The target is a penicillin-binding C-terminal domain-containing protein from unclassified Elusimicrobiota, or possibly one domain of it.

Target sequence: MSKIAERLAVEKTTHINIAYPIEGEIVSSPHYTFQIGTAPEAMRVAVSIDGGEWQPCREALGLWWHDWQDYQPGRHQIQVRIEKERGRMEISPIRRFLVQF

Starting binder sequence: QEEEEIKELLKKFSEFGIKVIFDEKTGYYKFFDKNGNFILALSRENLIRLFREEKTDEEDRLAETILLEIFKRHLKKQQ

Co-folded model of the target and the binder:
């Protein structure tokens, strides 16, 4: 059994894909919707905006969505948390983007 | 057949001032409001699933409601 293959399999099976915003995206609208993809085993998904409390996402079309508004211009970040079977949690790296209006 | 459905859907979005750009590298259709602001992106499969006339289950009806609310929110700012 190859431990390298096991590690690559884990690394290749990204459980959290922050589709939007992309890294460094410039947001110019007064409303934005975060768009997150996950592996099928995700049971619940939440987002933390600028280090804030975890807020739930809604599931639709096999994706997860969170509407965001009333934000200020400047640098922003999000992290995504998924809940899997048996209460296991996974948290994404920070995704950074910019609001400019 | 599906290509014609997509064509008709994109034409309808254009009539409402929503610009749709197909990104060949990702396979996603990106939707922008009339001011050029990004709204959301959908795969070809999800675009057809979202806007086909006949919904086959409650998950698809709920998804339609959710996604249309997102579009509607962006369209309101275009007043």

Every structure and every change in binding described here is computed, not measured.

## Round 1: F38I+K77F

Q: Does F38I+K77F weaken or strengthen the binder's grip relative to the reference, the best design so far (here, the starting binder)?

A: It greatly weakens the predicted grip. In the reference, binder F38 sits in a loop against target Y20 and Y32, while K77, in helix 3, touches target P30. The variant has no reliable modelled placement. Losing an aromatic ring at 38 or adding one at 77 could be responsible.

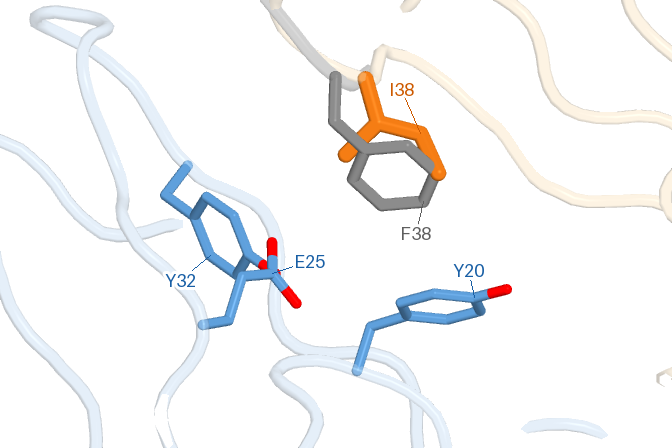
F38I near target Y20, E25 and Y32, overlaid on the reference pose, with the old side chain gray, the new one orange and target residues blue. Each close-up shows one of several predicted models, with close polar atoms joined by dashes; the text goes by what most predictions agree on, which may be fewer bonds.

## Round 2: F38Y

Q: Could F38Y give the binder a tighter hold?

A: No, the predicted hold is far looser. Tyrosine keeps the ring that meets target Y20 and Y32 and adds only a hydroxyl, yet no dependable complex emerges. The site may lack room or a partner for that polar group.

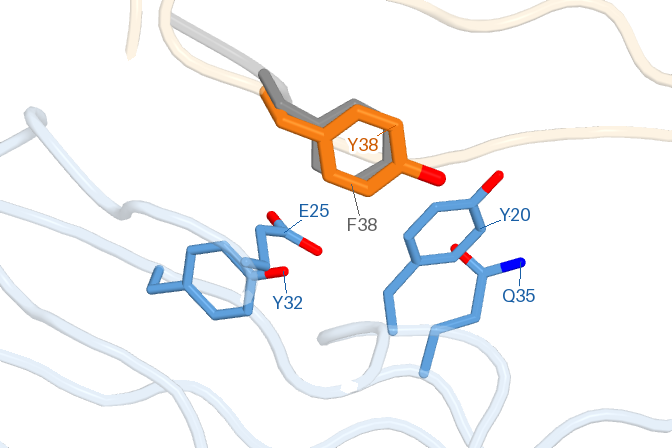
F38Y overlaid on the reference pose, near target Y20, E25, Y32 and Q35.

## Round 3: N46G

Q: Where does N46G land relative to the reference?

A: Far below it in predicted binding. Binder N46, in helix 2, rests against target L61 and hydrogen-bonds to its backbone. Glycine has no side chain for either job and tends to destabilize helices, which may explain why the variant's position on the target is uncertain.

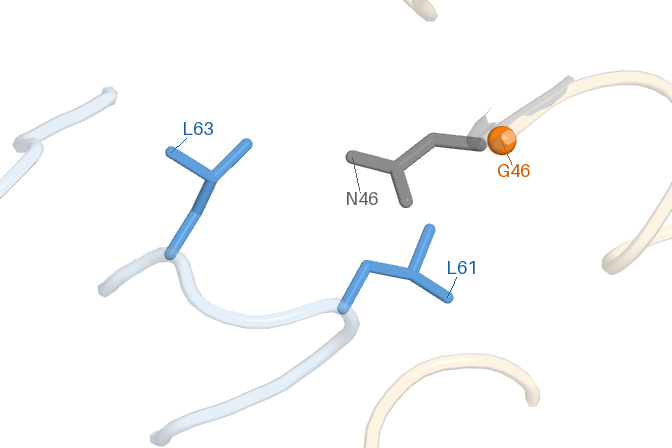
N46G overlaid on the reference pose, near target L61 and L63.

## Round 4: K30I+L40V

Q: Does K30I+L40V weaken or strengthen the grip?

A: It weakens the predicted grip sharply. Binder K30, in strand 2, lies against target Y20, and L40, in strand 3, against target W65. Both replacements are shorter and β-branched, so they may fall short of these rings. With no trustworthy pose, neither can be singled out.

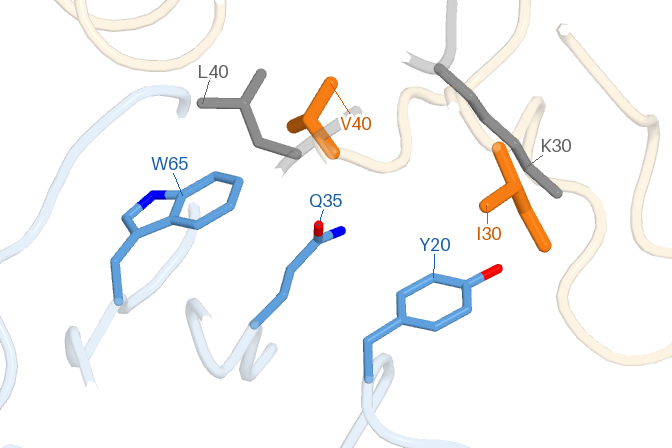
K30I+L40V near target Y20, Q35 and W65.

## Round 5: F38Y+I70N

Q: Could F38Y+I70N tighten the hold?

A: No, the hold is computed to be much looser, with no clear binding arrangement. Binder I70, in helix 3, covers target T33 and W65, a largely nonpolar contact that asparagine would seem to suit poorly. But F38Y alone already causes a large drop, so the cost of I70N is unknown.

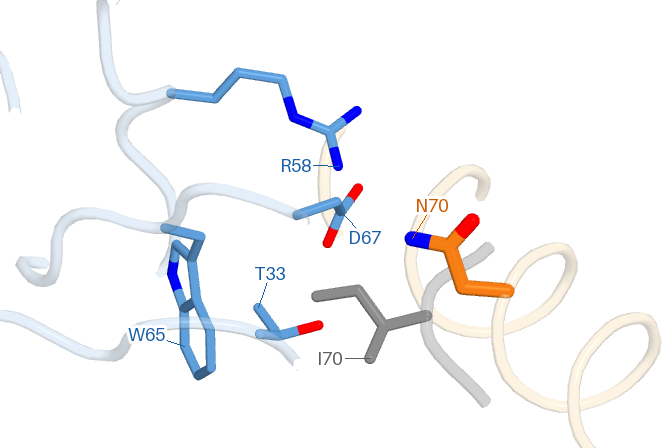
I70N overlaid on the reference pose, near target T33, R58, W65 and D67.

## Round 6: L67Q

Q: Where does L67Q land against the reference?

A: Far below it, by prediction. Binder L67, in helix 3, touches both L61 and W65 of the target. Glutamine would put a polar amide between these hydrophobic groups, a plausible reason why the variant finds no convincing fit.

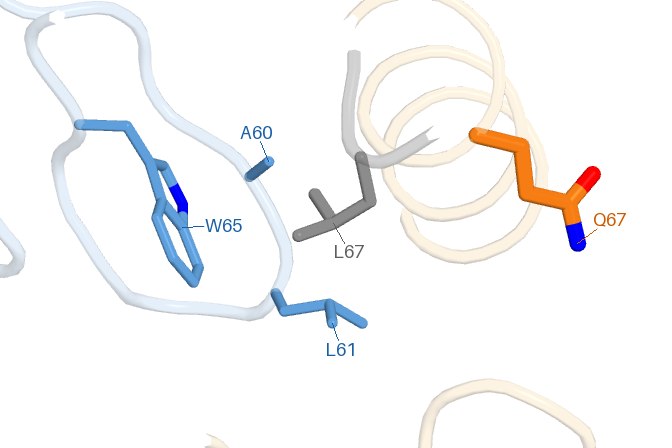
L67Q near target A60, L61 and W65.

## Round 7: L67V

Q: Does L67V weaken or strengthen the grip?

A: Neither, the predicted grip is essentially unchanged, and the reference stays. Valine only grazes target L61 and no longer reaches W65. Binder L42 also loses target W65, and binder A63 loses target A60. These losses do not explain the even result, but staying nonpolar may matter more here than filling the space.

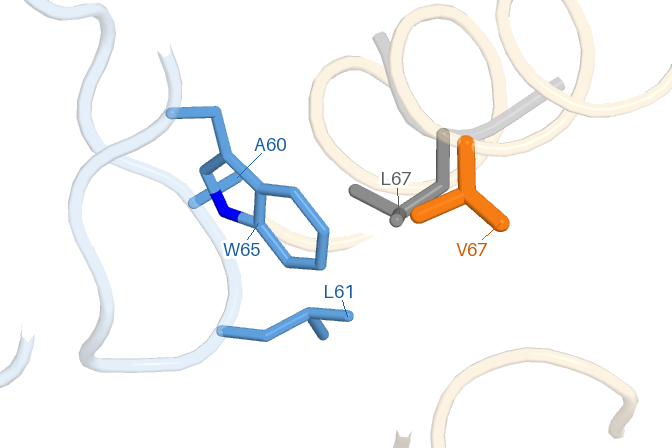
L67V near target A60, L61 and W65.

## Round 8: L67F

Q: Could L67F give the binder a tighter hold?

A: No, a far looser one is predicted, and the complex cannot be modelled with confidence. Phenylalanine is hydrophobic, but its ring may be too bulky for the space by target L61 and W65. Taken together, the variants suggest that binder position 67 needs a nonpolar side chain no larger than leucine.

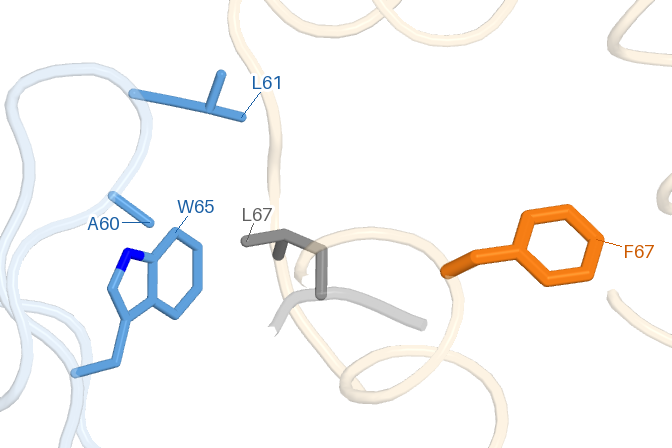
L67F overlaid on the reference pose, near target A60, L61 and W65.

## Round 9: K77A

Q: Where does K77A land relative to the reference?

A: Above it in predicted binding, so it becomes the new reference. Near the end of binder helix 3, lysine touches target P30, whereas alanine touches target H31. A small, helix-favoring residue may let this end settle against the target's loop without confining a long, charged side chain.

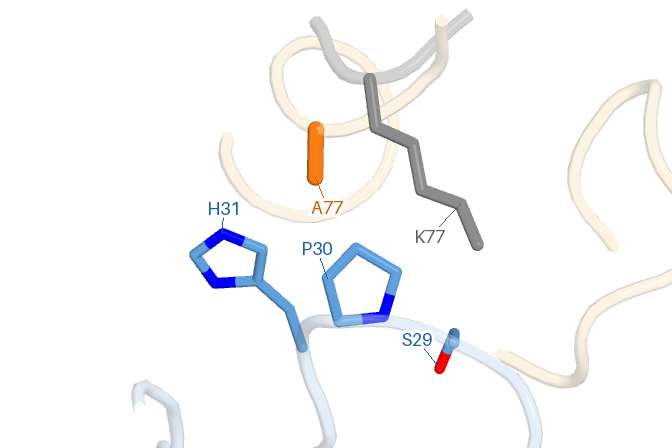
K77A near target S29, P30 and H31.

## Round 10: R49T+L50S

Q: Does R49T+L50S weaken or strengthen the grip?

A: The modelled grip is much weaker. Binder R49 and L50, neighbors in helix 2, both press against target L61. Threonine and serine offer less nonpolar surface and favor helices less. The variant has no well-defined pose, and either substitution could be the cause.

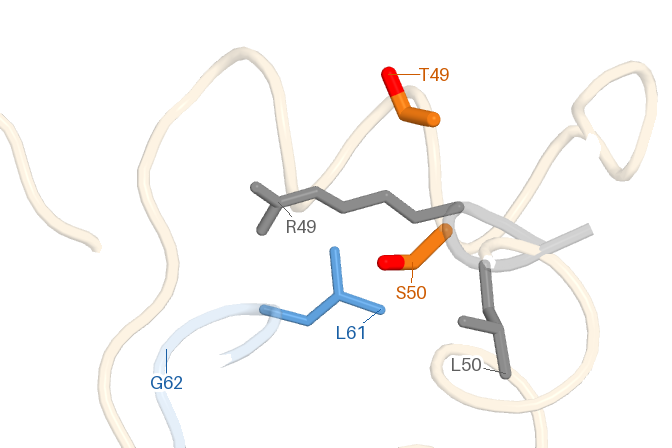
R49T+L50S near target L61 and G62.

## Round 11: I70L

Q: Could I70L tighten the binder's hold?

A: No, the expected hold is far looser, and the binder's placement becomes uncertain. Leucine matches isoleucine in size and hydrophobicity but branches one carbon farther out. The contact with target T33 and W65 therefore seems to depend on shape as well as nonpolar character.

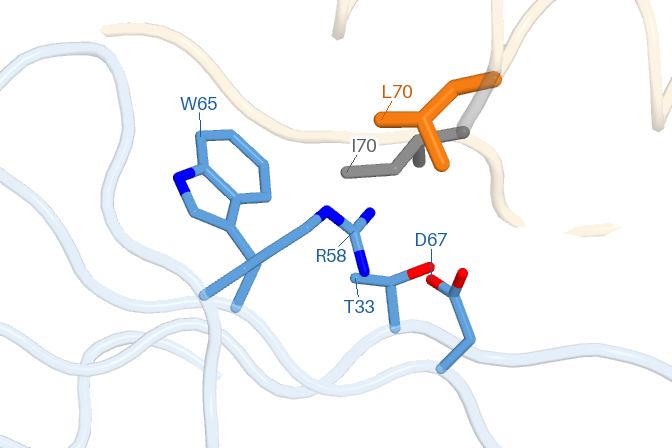
I70L near target T33, R58, W65 and D67.

## Round 12: R49L+I66L

Q: Where does R49L+I66L land against the reference?

A: Far below it in the prediction. Binder R49 lies against target L61, and I66, in helix 3, against target R58 and A60. One substitution removes a charge and shortens the reach, while the other moves a branch point. No reliable complex is available to show which matters.

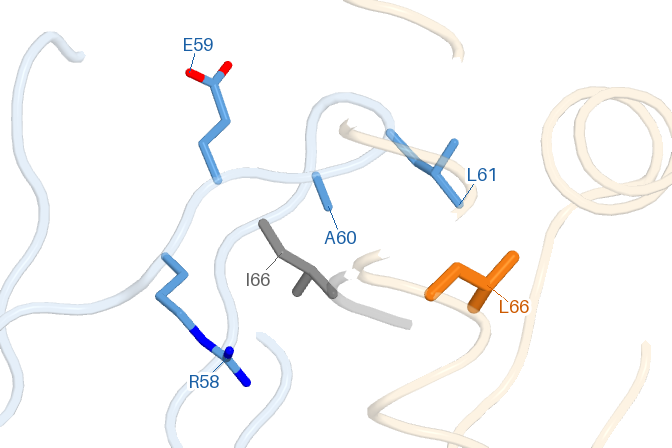
I66L overlaid on the reference pose, near target R58, E59, A60 and L61.

## Round 13: N46Q+I66V

Q: Does N46Q+I66V weaken or strengthen the grip?

A: It strengthens the predicted grip, and both substitutions join K77A in the reference. Binder Q46 still touches target L61 and hydrogen-bonds to its backbone, while V66 keeps target A60 but lets go of R58. Neither adds a contact, so the gain is not readily explained or assigned to one of them. Both do preserve a feature of the old residue: the amide at 46 and the β-branch at 66.

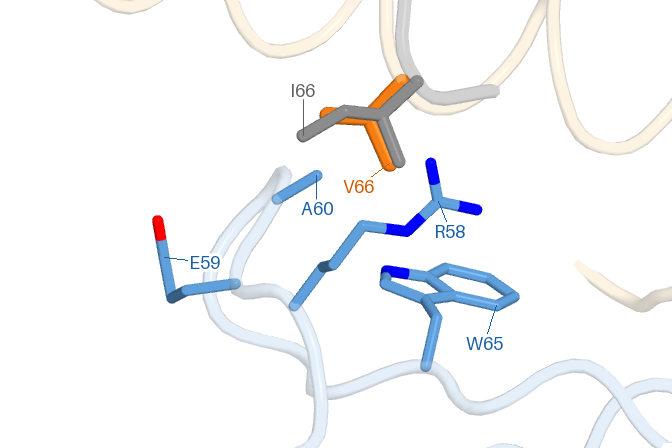
I66V near target R58, E59, A60 and W65.

## Round 14: A63Q+E69Y

Q: Could A63Q+E69Y give the binder a tighter hold?

A: No, the computed hold is much looser. In helix 3, binder Q63 keeps alanine's contacts with target A60 and L61 and adds a hydrogen bond to the L61 backbone. Binder Y69 rests on target R58, which E69 only brushes in the reference, and binder R73 gains a hydrogen bond to target Q69. The added contacts do not account for the drop. Crowding at 63 or losing the negative charge near target R58 might.

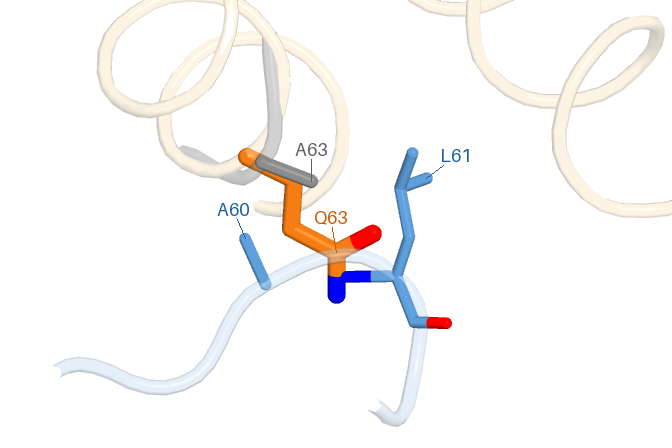
A63Q near target A60 and L61.

## Round 15: I39V+A63V

Q: Where does I39V+A63V land relative to the reference?

A: Far below it in predicted binding, with no credible pose. Binder I39, in strand 3, makes only glancing contact with target T33, while A63 sits against target A60 and L61. Both variants that enlarge position 63 fare badly, which suggests limited room, although each carries a second substitution.

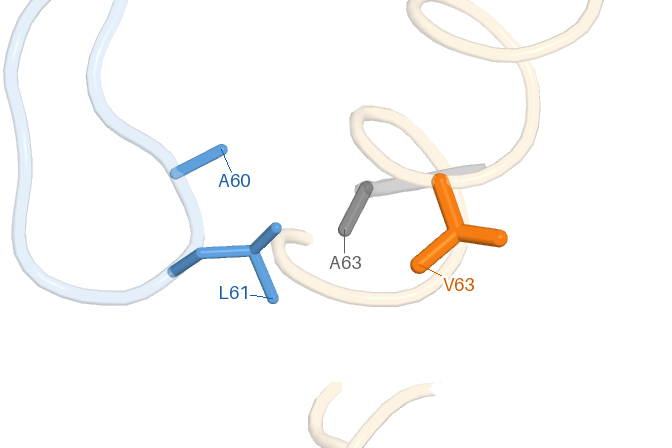
A63V near target A60 and L61.

## Round 16: N37F+E69D

Q: Does N37F+E69D weaken or strengthen the grip?

A: The predicted grip is stronger, and both substitutions enter the reference. In a binder loop, N37 touches only target S29, whereas F37 spreads across S28, S29 and P30. Binder D69 forms a salt bridge with target R58, which E69 hardly reaches in the previous reference. However, D69 also lies near the like-charged target D67, and binder R73 loses its salt bridge to that residue. The wider ring contact and the new ion pair may outweigh these costs, but their shares cannot be separated.

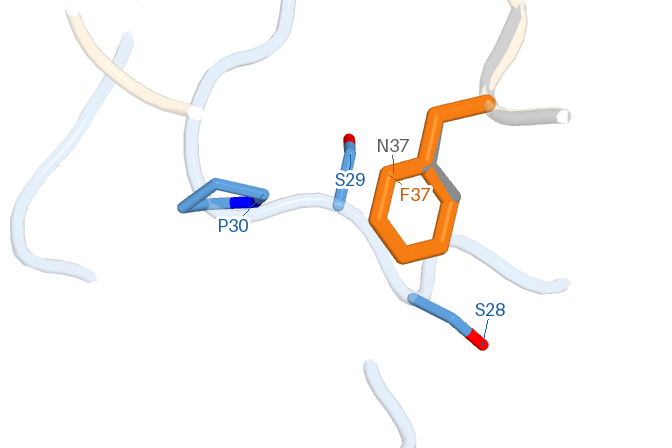
N37F near target S28, S29 and P30, with the old binder overlaid on the new pose.

## Round 17: R44K+R73K

Q: Could R44K+R73K tighten the hold?

A: No, the predicted hold stays similar, and the reference is kept. Binder position 44, in helix 2, has no persistent target contact with either residue. In helix 3, binder K73 touches target H31 and D67 as arginine does, and restores the salt bridge to D67. It also remains near the positive target R58, which may limit any benefit.

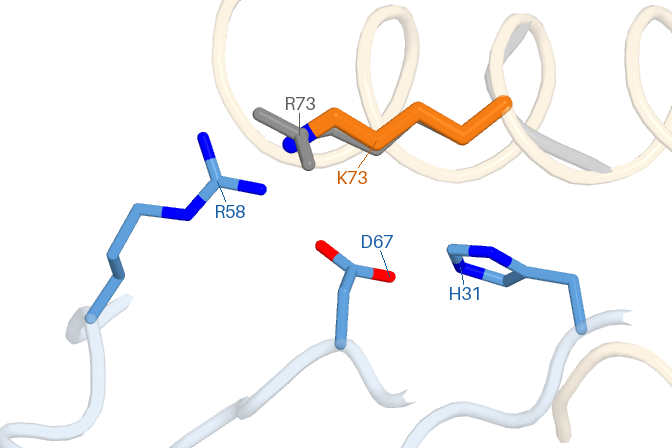
R73K near target H31, R58 and D67.

## Round 18: F32Y+R73K

Q: Where does F32Y+R73K land relative to the reference?

A: On par in predicted binding, so neither substitution is kept. Binder position 32, in strand 2, makes no lasting target contact as phenylalanine or tyrosine. Binder K73 again pairs with target D67 while sitting close to R58, suggesting that lysine and arginine serve about equally well here.

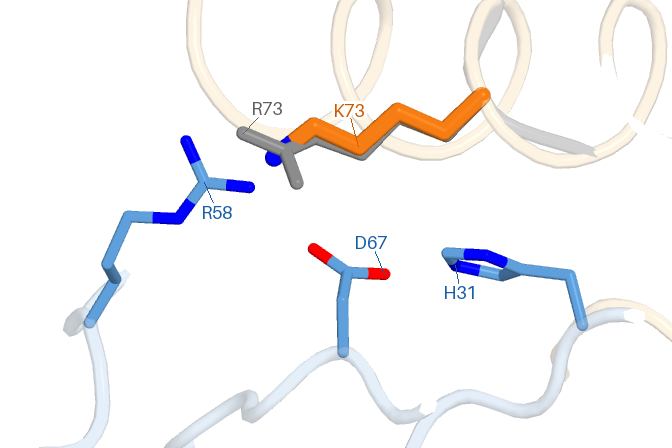
R73K near target H31, R58 and D67.

## The resulting design

The best design carries N37F+N46Q+I66V+E69D+K77A. It is predicted to bind far better than the starting binder, with a confidently modelled interface.

Final binder sequence: QEEEEIKELLKKFSEFGIKVIFDEKTGYYKFFDKNGFFILALSREQLIRLFREEKTDEEDRLAETVLLDIFKRHLKAQQ

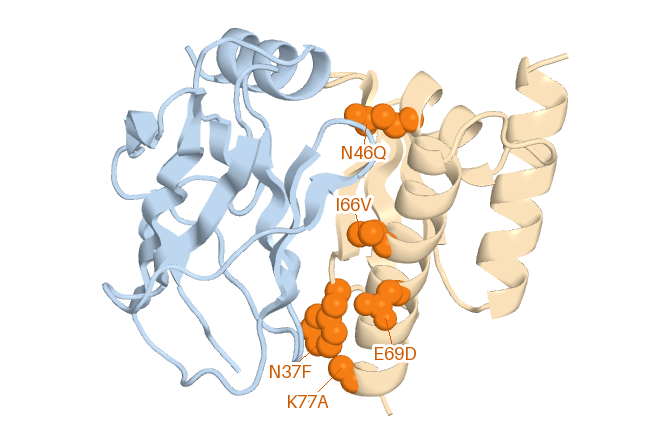
The whole final complex, with the target pale blue, the binder pale orange and the side chains that differ from the start as orange spheres.

## What this target wants

The predictions favor a closely fitted, nonpolar surface around target L61 and W65. Binder L42, Q46, R49, L50, A63 and L67 surround L61, while L40, L42, L67 and I70 cover W65. Position 67 takes leucine or valine, position 70 prefers isoleucine to leucine, and position 46 appears to need an amide that can bond to the L61 backbone. Small residues at 63 and 66 look suitable, on evidence from paired substitutions only.

Beside this patch, binder F38 and A41 meet target Y20, and the A41 backbone hydrogen-bonds to target Q35. Along the target's S28–H31 loop, the predictions favor alanine at binder position 77 and, as part of a pair, phenylalanine at 37. Binder H74 adds a hydrogen bond to target T33. Near target R58 and D67, aspartate at binder position 69 and either arginine or lysine at 73 are compatible with the best predicted binding.

The clearest substitutions to avoid are tyrosine at 38, glycine at 46, glutamine or phenylalanine at 67, and leucine at 70. Replacements at 30, 40, 49 and 50, and larger residues at 63, also call for caution, though their predicted losses all come from paired substitutions.